The binder covered a surface of L-2,4-diaminobutyric acid acetyltransferase made mostly of loops, rich in acidic side chains, with a proline-bearing stretch near the C-terminus.

Target sequence: MTAAQADLQIDRPRVADGAALWRIARDSEVLDLNSSYSYLLWCRDFAATSAVVRDGHGVPVGFITGYVRPDSPDTLLVWQVAVDGTYRGRGLAATLVDGLADRVARERGITILETTISPDNTASQRLFTSFAERRGARLEREVLFDTAVFPDGPHEPEVLYRIGPLSAGG

Starting nanobody sequence: QVQLQESGGGLVQPGGSLRLSCIASGRTFGIISMGWFRQVPGKERTFVSGIRWRRGSTYYVNSVKGRFTISRDRAKNTVYLQMNSLKPEDTAVYYCAARSRLKYGAYWGQGTQVTVSS

A model of the two together, with the target as the first chain:
Amino acid sequence: MTAAQADLQIDRPRVADGAALWRIARDSEVLDLNSSYSYLLWCRDFAATSAVVRDGHGVPVGFITGYVRPDSPDTLLVWQVAVDGTYRGRGLAATLVDGLADRVARERGITILETTISPDNTASQRLFTSFAERRGARLEREVLFDTAVFPDGPHEPEVLYRIGPLSAGG
Amino acid sequence: QVQLQESGGGLVQPGGSLRLSCIASGRTFGIISMGWFRQVPGKERTFVSGIRWRRGSTYYVNSVKGRFTISRDRAKNTVYLQMNSLKPEDTAVYYCAARSRLKYGAYWGQGTQVTVSS
């Protein structure tokens, strides 16, 4: 950890962070932007399974949102990971994935991480493939949502990345 | 803000071909993908084919694979659907659609009728 990263703090999000999360997603140019309401709801209702990284003034500069799947309580679904453009290149996305996975494994007993990634999102593909490699975990892929199920315009398929078992001895 | 204009529909016999075109105008810089949906009266609009605007990767519903080909010309802001080996079940109104990173949902054209009948 460099001196600059020592000033960065990883917390649970709060409702007050929702506007910053929305802005980071909007500015990413690769993530679908969801309603501002959805980011507020994530910050309230899924704080325990989500994380933000903040600068020295407490302002969010990156986030990861997720939830433990209700019918598969061993599984954390990661919905979005994003880092403010001015903070890219510092490994923050990987830090967020690793930190959240460790925290939720400790607190909730998850052993599997899932996320969906479109074929054109090569950065996320590398992020989660590298996560699986570092954990020595199996990575399985399958199309979860084919193009035909999206009613609101042409959309690439969403490919499920299923990563596990995560090390419980962590 | 993005307007879509379809053309190329018509009446064709089974086994025939048609080429649909859709020109996008307005604020087109944010377009992520373009494609085609179709609708038969009394049924929901359904996906036919799409193309990633910058990368050019294509995707299709299974019932049209091997018969329909989507392509684009980015300089003309135009997407095309080449429809070969047409069948009566391809009869529908075909709608052009565009997704943009700047808008929730899609922009839609007015539709062009394709009728496959002997």
């Amino acid at each position: 950890m460099t001196a600059a990263q020592a000033d960065l703090q990883i917390d649970r999000p709060r409702v007050a962070d929702g506007a910053a999360l929305w802005r980071i997603a909007r500015d990413s140019e690769v993530l679908d932007l969801n309603s501002s309401y959805s980011y507020l709801l994530w910050c309230r209702d899924f704080a325990a399974t989500s994380a933000v990284v903040r600068d020295g003034h407490g302002v969010p500069v990156g986030f990861i949102t997720g939830y433990v799947r209700p019918d598969s309580p061993d599984t954390l679904l990661v919905w979005q990971v994003a880092v403010d453009g001015t903070y890219r290149g510092r490994g923050l996305a990987a830090t967020l994935v690793d930190g959240l996975a460790d925290r939720v494994a400790r607190e909730r007993g998850i052993t599997i991480l899932e996320t969906t990634i479109s074929p054109d999102n090569t950065a996320s593909q590398r992020l989660f493939t590298s996560f699986a490699e570092r954990r020595g975990a199996r990575l399985e892929r399958e199309v979860l949502f084919d193009t035909a199920v999206f009613p609101d315009g042409p959309h690439e398929p969403e490919v499920l990345y299923r990563i596990g078992p995560l090390s419980a001895g962590g | 803000q993005v307007q879509l204009q379809e053309s190329g529909g018509g009446l064709v016999q089974p086994g025939g071909s048609l080429r649909l075109s859709c020109i996008a105008s307005g604020r087109t810089f944010g377009i992520i993908s373009m494609g085609w949906f179709r609708q038969v009266p009394g049924k929901e609009r359904t996906f036919v084919s799409g193309i990633r605007w910058r990368r050019g990767s294509t995707y299709y519903v299974n019932s049209v694979k091997g018969r329909f080909t989507i392509s684009r010309d980015r300089a003309k802001n135009t997407v095309y659907l080449q429809m070969n080996s047409l069948k009566p079940e391809d009869t529908a109104v075909y709608y052009c659609a565009a997704r943009s990173r700047l808008k929730y949902g899609a922009y839609w054209g007015q539709g062009t009728q394709v009728t496959v009948s002997s």

The structures and binding outcomes here are all predictions, with no measurements behind them. Numbering runs sequentially along each chain, without an antibody scheme.

At the start, binder S33, F37, F47, Y59 and R99 surrounded target P154. Binder R52 and R99 formed salt bridges with target D120 and D32, respectively, and binder R101 lay against target E29. Each mutant was made from the running best, initially this design.

S33->D + A106->S, in CDR1 and CDR3, was predicted to strengthen binding and became the running best. Binder D33 stayed against target P154 but lost serine's hydrogen bond to its backbone, while S106 gained one to the backbone of target D152. Binder Y59 and R101 also gained hydrogen bonds to the target backbone, perhaps outweighing losses such as the bond from S57 to target E156.

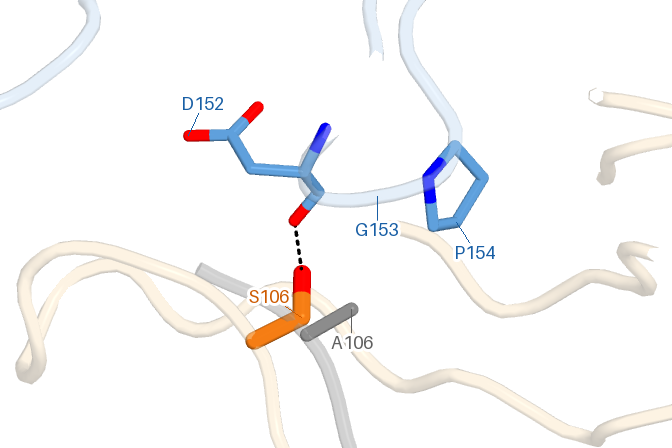
A106->S beside target D152, G153 and P154, with the old side chain gray, the new one orange and target residues blue. These views use one predicted model apiece and draw its polar contacts as dashes; a bond that most other predictions lack is treated as absent in the text.

S57->W + R99->Q was expected to hurt badly, and no reliable pose emerged. In CDR3, R99 had paired with target D32 and hydrogen-bonded to the P154 backbone; neutral glutamine cannot make that salt bridge. Tryptophan also added bulk in CDR2, where serine had only grazed target D120, so either change could have been responsible.

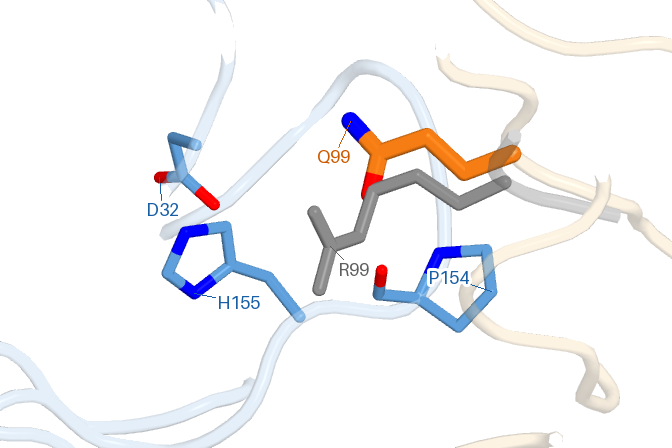
R99->Q with target D32, P154 and H155.

G35->L + R101->L was predicted to weaken binding greatly, leaving the binder's placement uncertain. R101, in CDR3, had hydrogen-bonded to target S28 and the backbones of A25 and L31, which a leucine side chain cannot do. Replacing CDR1's G35 may also have crowded nearby target P154.

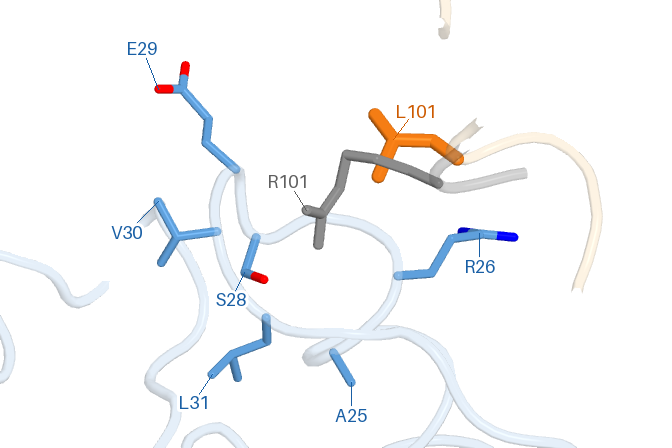
R101->L laid onto the earlier pose, beside target A25, S28, E29 and L31.

With R52->K + S106->A, predicted binding was about the same, and the running best stood. In CDR2, lysine kept the salt bridge to target D120 but not the one to E156. A106 bonded to target D152 backbone to backbone, suggesting that this contact did not need a serine hydroxyl.

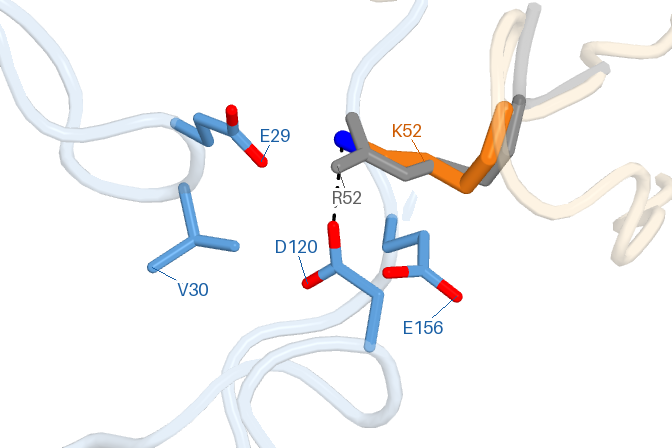
R52->K with target E29, V30, D120 and E156.

G50->A + R52->K + R101->L + S106->P was expected to hurt severely. No convincing complex formed in the model. Lysine had just been tolerated at binder position 52, so suspicion fell on the lost R101 hydrogen bonds, the added CDR2 methyl near target P154, and proline's constraint on the backbone beside target D152.

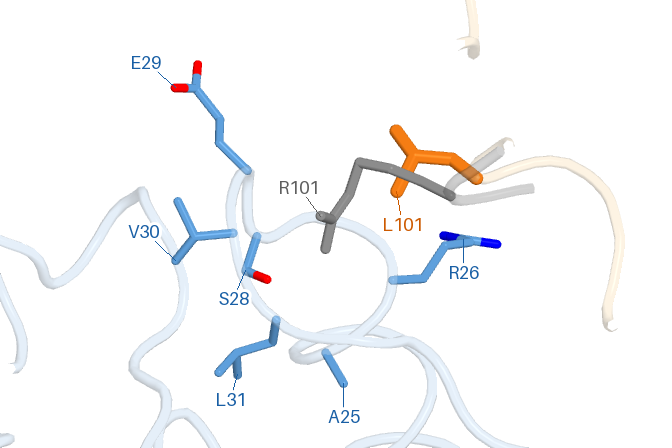
R101->L superimposed on the earlier pose, near target A25, R26, S28 and L31.

For Y59->K + R101->M, the prediction was much weaker binding, with no settled pose. In CDR2, Y59 had rested against target T147, P154, H155 and E156, and lysine lacks its broad aromatic face. Methionine offered some of arginine's reach at binder position 101, but none of its side-chain hydrogen-bond donors.

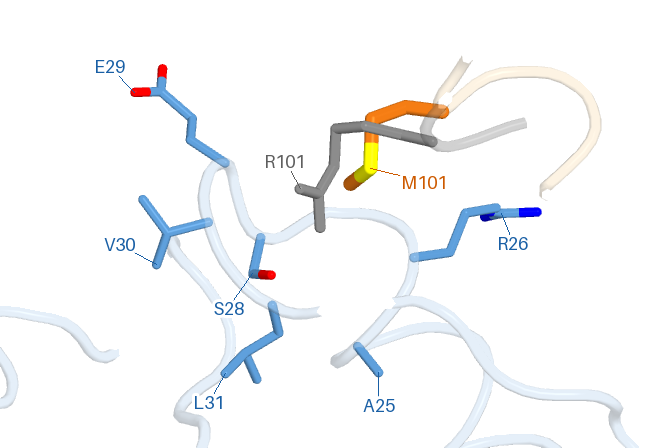
R101->M placed on the earlier pose, beside target A25, S28, E29 and L31.

D33->V + G50->D was predicted to weaken binding sharply, and the binder could not be placed with confidence. Both binder positions had bordered target P154. Putting a carboxylate where glycine had left room beside that nonpolar ring was plausibly costly, although branched valine may also have fitted poorly.

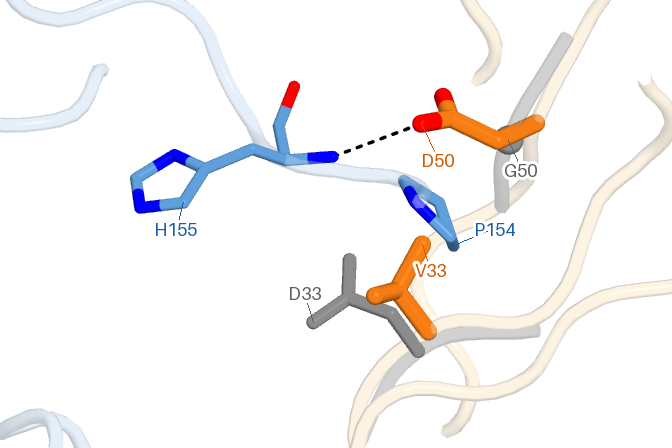
D33->V + G50->D beside target P154 and H155.

R99->F + R101->Y was expected to do substantial harm, and gave no dependable pose. Aromatic rings replaced two CDR3 arginines, removing the charge that had paired with target D32 and the donors that had reached the target backbone at A25 and L31. Bulk was apparently a poor substitute on this polar patch.

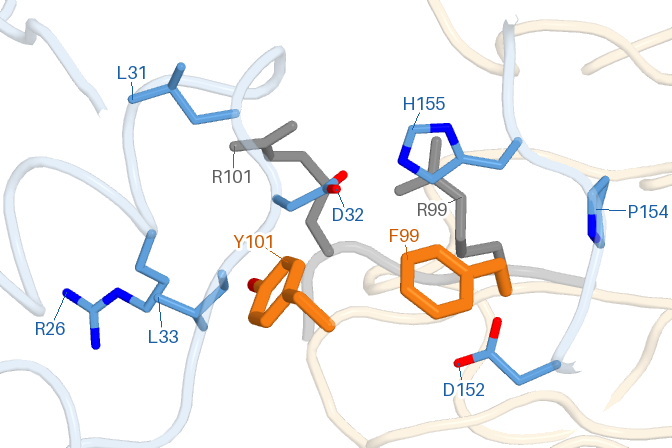
R99->F + R101->Y with target R26, L31, D32 and P154.

The CDR2 pair R52->M + Y59->T was predicted to weaken binding greatly, with the complex left unresolved. Methionine could not retain the salt bridges to target D120 and E156, and threonine was probably too short to cover the target surface from T147 to H155 as tyrosine had.

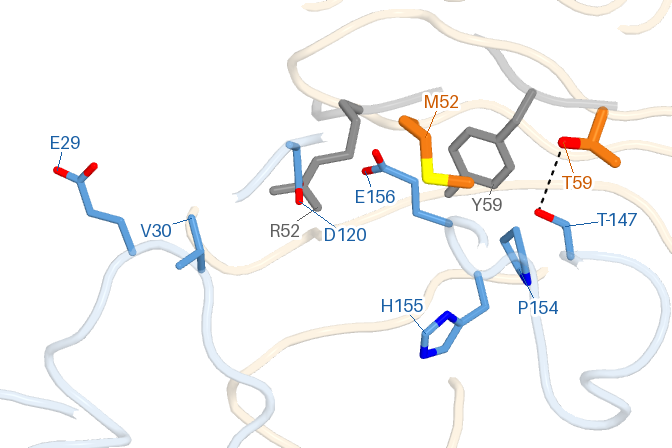
R52->M + Y59->T with target D120, T147, H155 and E156.

The CDR1 pair F29->E + M34->E was expected to help, and both changes were carried forward. Direct contacts did not explain this: before and after, binder position 29 had no persistent target contact and position 34 only brushed target P154. The effect may have been indirect, since binder R101 gained packing against target L31 and a backbone hydrogen bond with L33, although binder R55 lost its bond to the target D120 backbone.

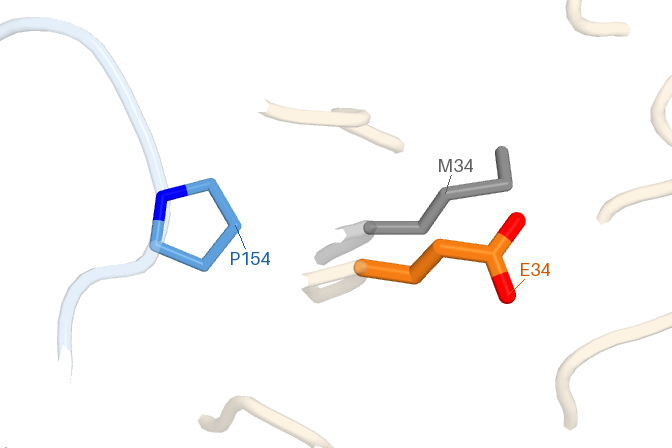
M34->E beside target P154.

G35->L + Y104->S was predicted to weaken binding severely and yielded no trustworthy pose. In CDR3, serine removed a ring that had lain against target N34 and S35. Leucine again filled the space at binder position 35 near target P154, making crowding there a plausible contributor.

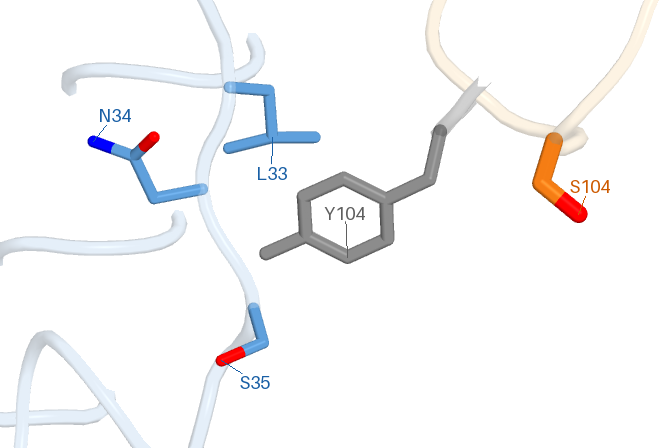
Y104->S with target L33, N34 and S35.

T58->S + Y104->N left predicted binding essentially unchanged and was not kept. Binder position 58, in CDR2, had no lasting contact either way. N104 gave up tyrosine's contacts with target N34 and S35 and merely skimmed D152. The ring therefore seemed dispensable, which pointed toward G35->L as the trouble in the previous mutant.

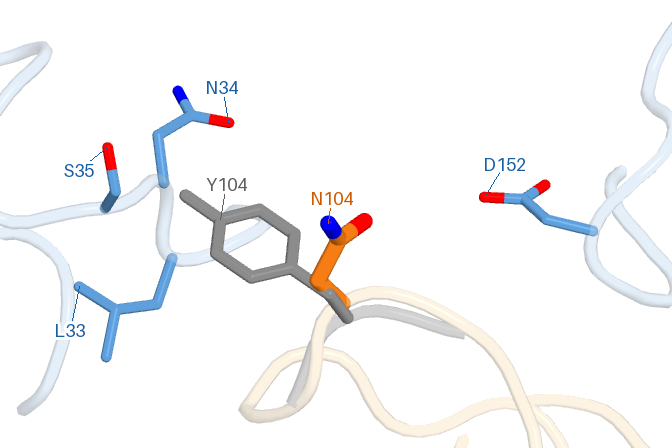
Y104->N with target L33, N34, S35 and D152.

R54->A + R101->I was expected to hurt badly, with no clear binding arrangement. R54, in CDR2, had made no consistent contact, whereas R101 by now hydrogen-bonded to target S28 and the backbones of A25, R26, L31 and L33. Disruption of that network by a short, nonpolar side chain was the likelier cause.

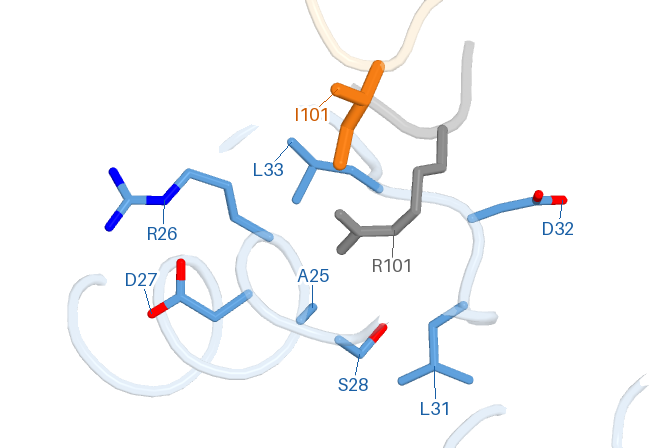
R101->I among target A25, R26, S28, L31 and L33.

R52->S + R99->L was predicted to weaken binding. Leucine preserved packing against target P154 and H155 but lost the D32 salt bridge and the P154 backbone hydrogen bond, while serine lost the bridges to target D120 and E156. Binder R54 picked up a salt bridge to target D120, apparently without making up the difference.

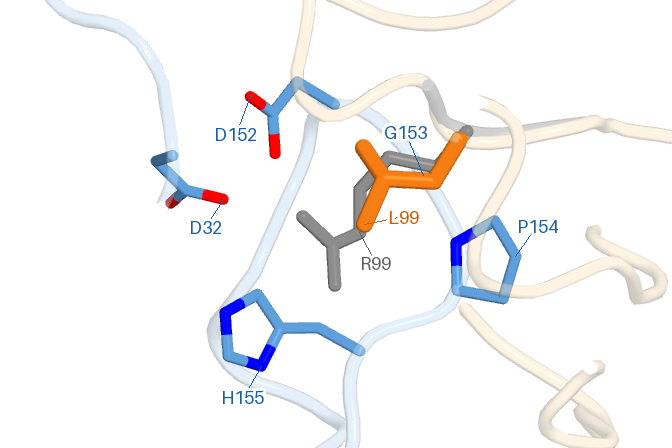
R99->L with target D32, P154 and H155.

G35->Q + L102->I + G105->S + S106->G was expected to hurt greatly, and its pose was indeterminate. The CDR3 changes altered light contacts with target R26, L33 and D152 and removed the S106 hydroxyl. They may have reshaped the loop, but this mutant also put a sizeable side chain at binder position 35, close to target P154.

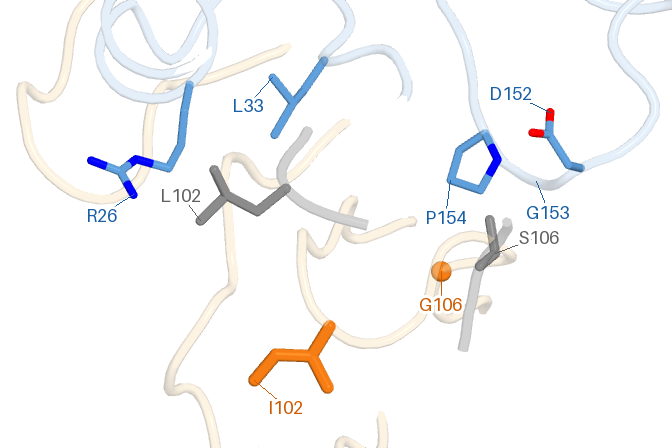
L102->I + S106->G with target R26, L33 and D152.

Within CDR3, R99->D + R101->F + L102->D + G105->S was predicted to weaken binding drastically. No credible pose remained. Aspartate at binder position 99 reversed the charge facing target D32, presumably turning attraction into repulsion, and phenylalanine could not supply the side-chain hydrogen bonds of R101.

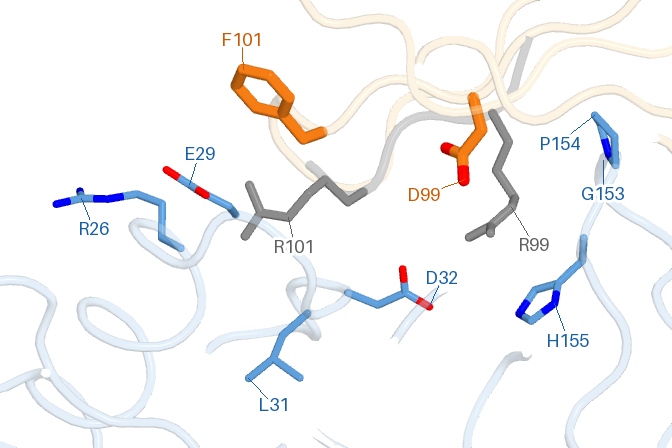
R99->D + R101->F laid onto the earlier pose, near target E29, L31, D32 and P154.

R55->K + S57->T + S100->D + Y104->N, spanning CDR2 and CDR3, was predicted to strengthen binding and became the running best. K55 kept the salt bridge to target D120 but lost a hydrogen bond to T122. T57 and N104 touched the target only lightly, and D100 had no stable contact. Binder L102 gained packing against target R26, while R101 lost packing against target L31. These exchanges did not clearly explain the gain or single out one change.

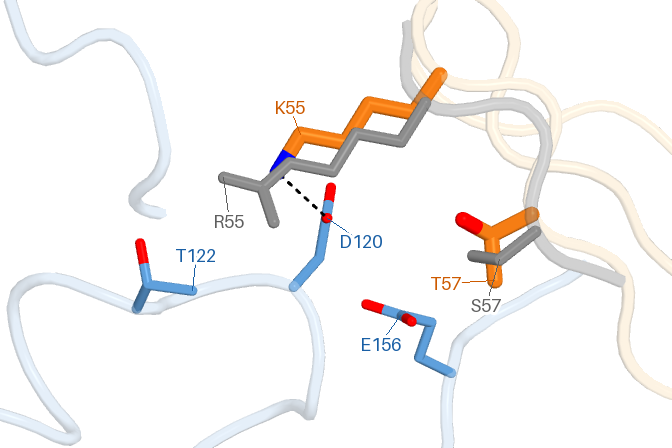
R55->K + S57->T with target D120, T122 and E156.

E34->F + G50->K was expected to hurt severely. F34 only grazed target P154, as glutamate had. K50 settled against target T147, P154 and H155, but binder F47 and Y59 lost their packing on P154, and binder F37 lost target P151. Lysine seemed to have made its contacts by displacing the aromatic rings.

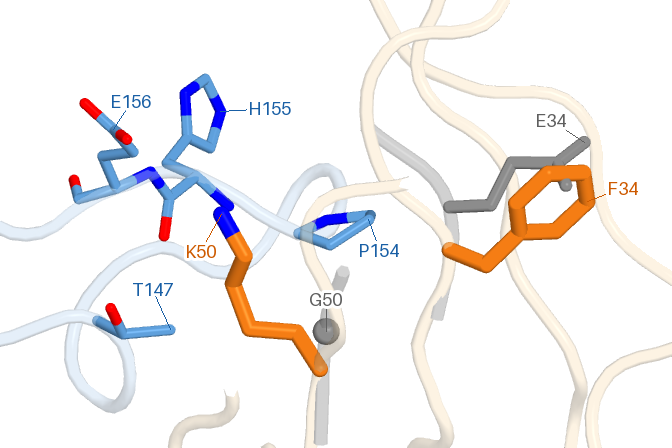
E34->F + G50->K with target T147, P154, H155 and E156.

The best design overall carried F29->E + S33->D + M34->E + R55->K + S57->T + S100->D + Y104->N + A106->S. It had a confidently modelled interface and was predicted to bind far better than the start.

Final sequence: QVQLQESGGGLVQPGGSLRLSCIASGRTEGIIDEGWFRQVPGKERTFVSGIRWRKGTTYYVNSVKGRFTISRDRAKNTVYLQMNSLKPEDTAVYYCAARDRLKNGSYWGQGTQVTVSS

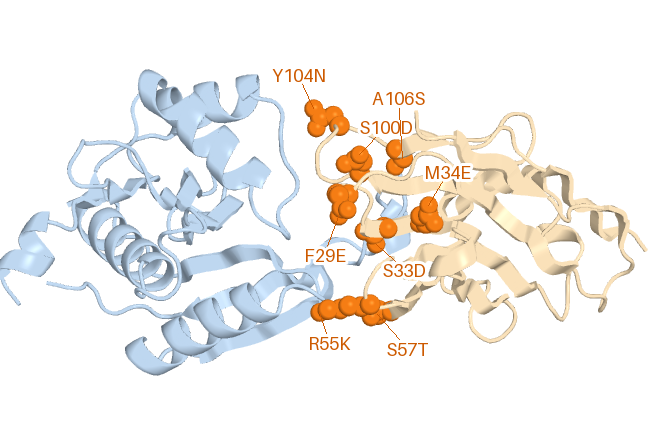
The final complex, with the target pale blue, the binder pale orange and side chains that differ from the start as orange spheres.

The predictions favored a binder that cradled the target's P154 loop with aromatic side chains at F37, F47, Y59 and W108, with glycines at binder positions 35 and 50 apparently leaving the necessary room. Around that core they favored positive charge: R99 facing target D32, and arginine or lysine at binder positions 52 and 55 facing target D120. Binder R101 appeared suited to the target backbone from A25 to L31 because of its reach and multiple hydrogen-bond donors. Every mutant replacing it was predicted to bind far worse, although it was never changed alone.

Binder position 104 tolerated asparagine, and new acidic residues were accepted at binder positions 29, 33, 34 and 100. The predictions argued against enlarging the two glycines, giving up the Y59 ring, or trading the interface's salt bridges and hydrogen bonds for hydrophobic bulk.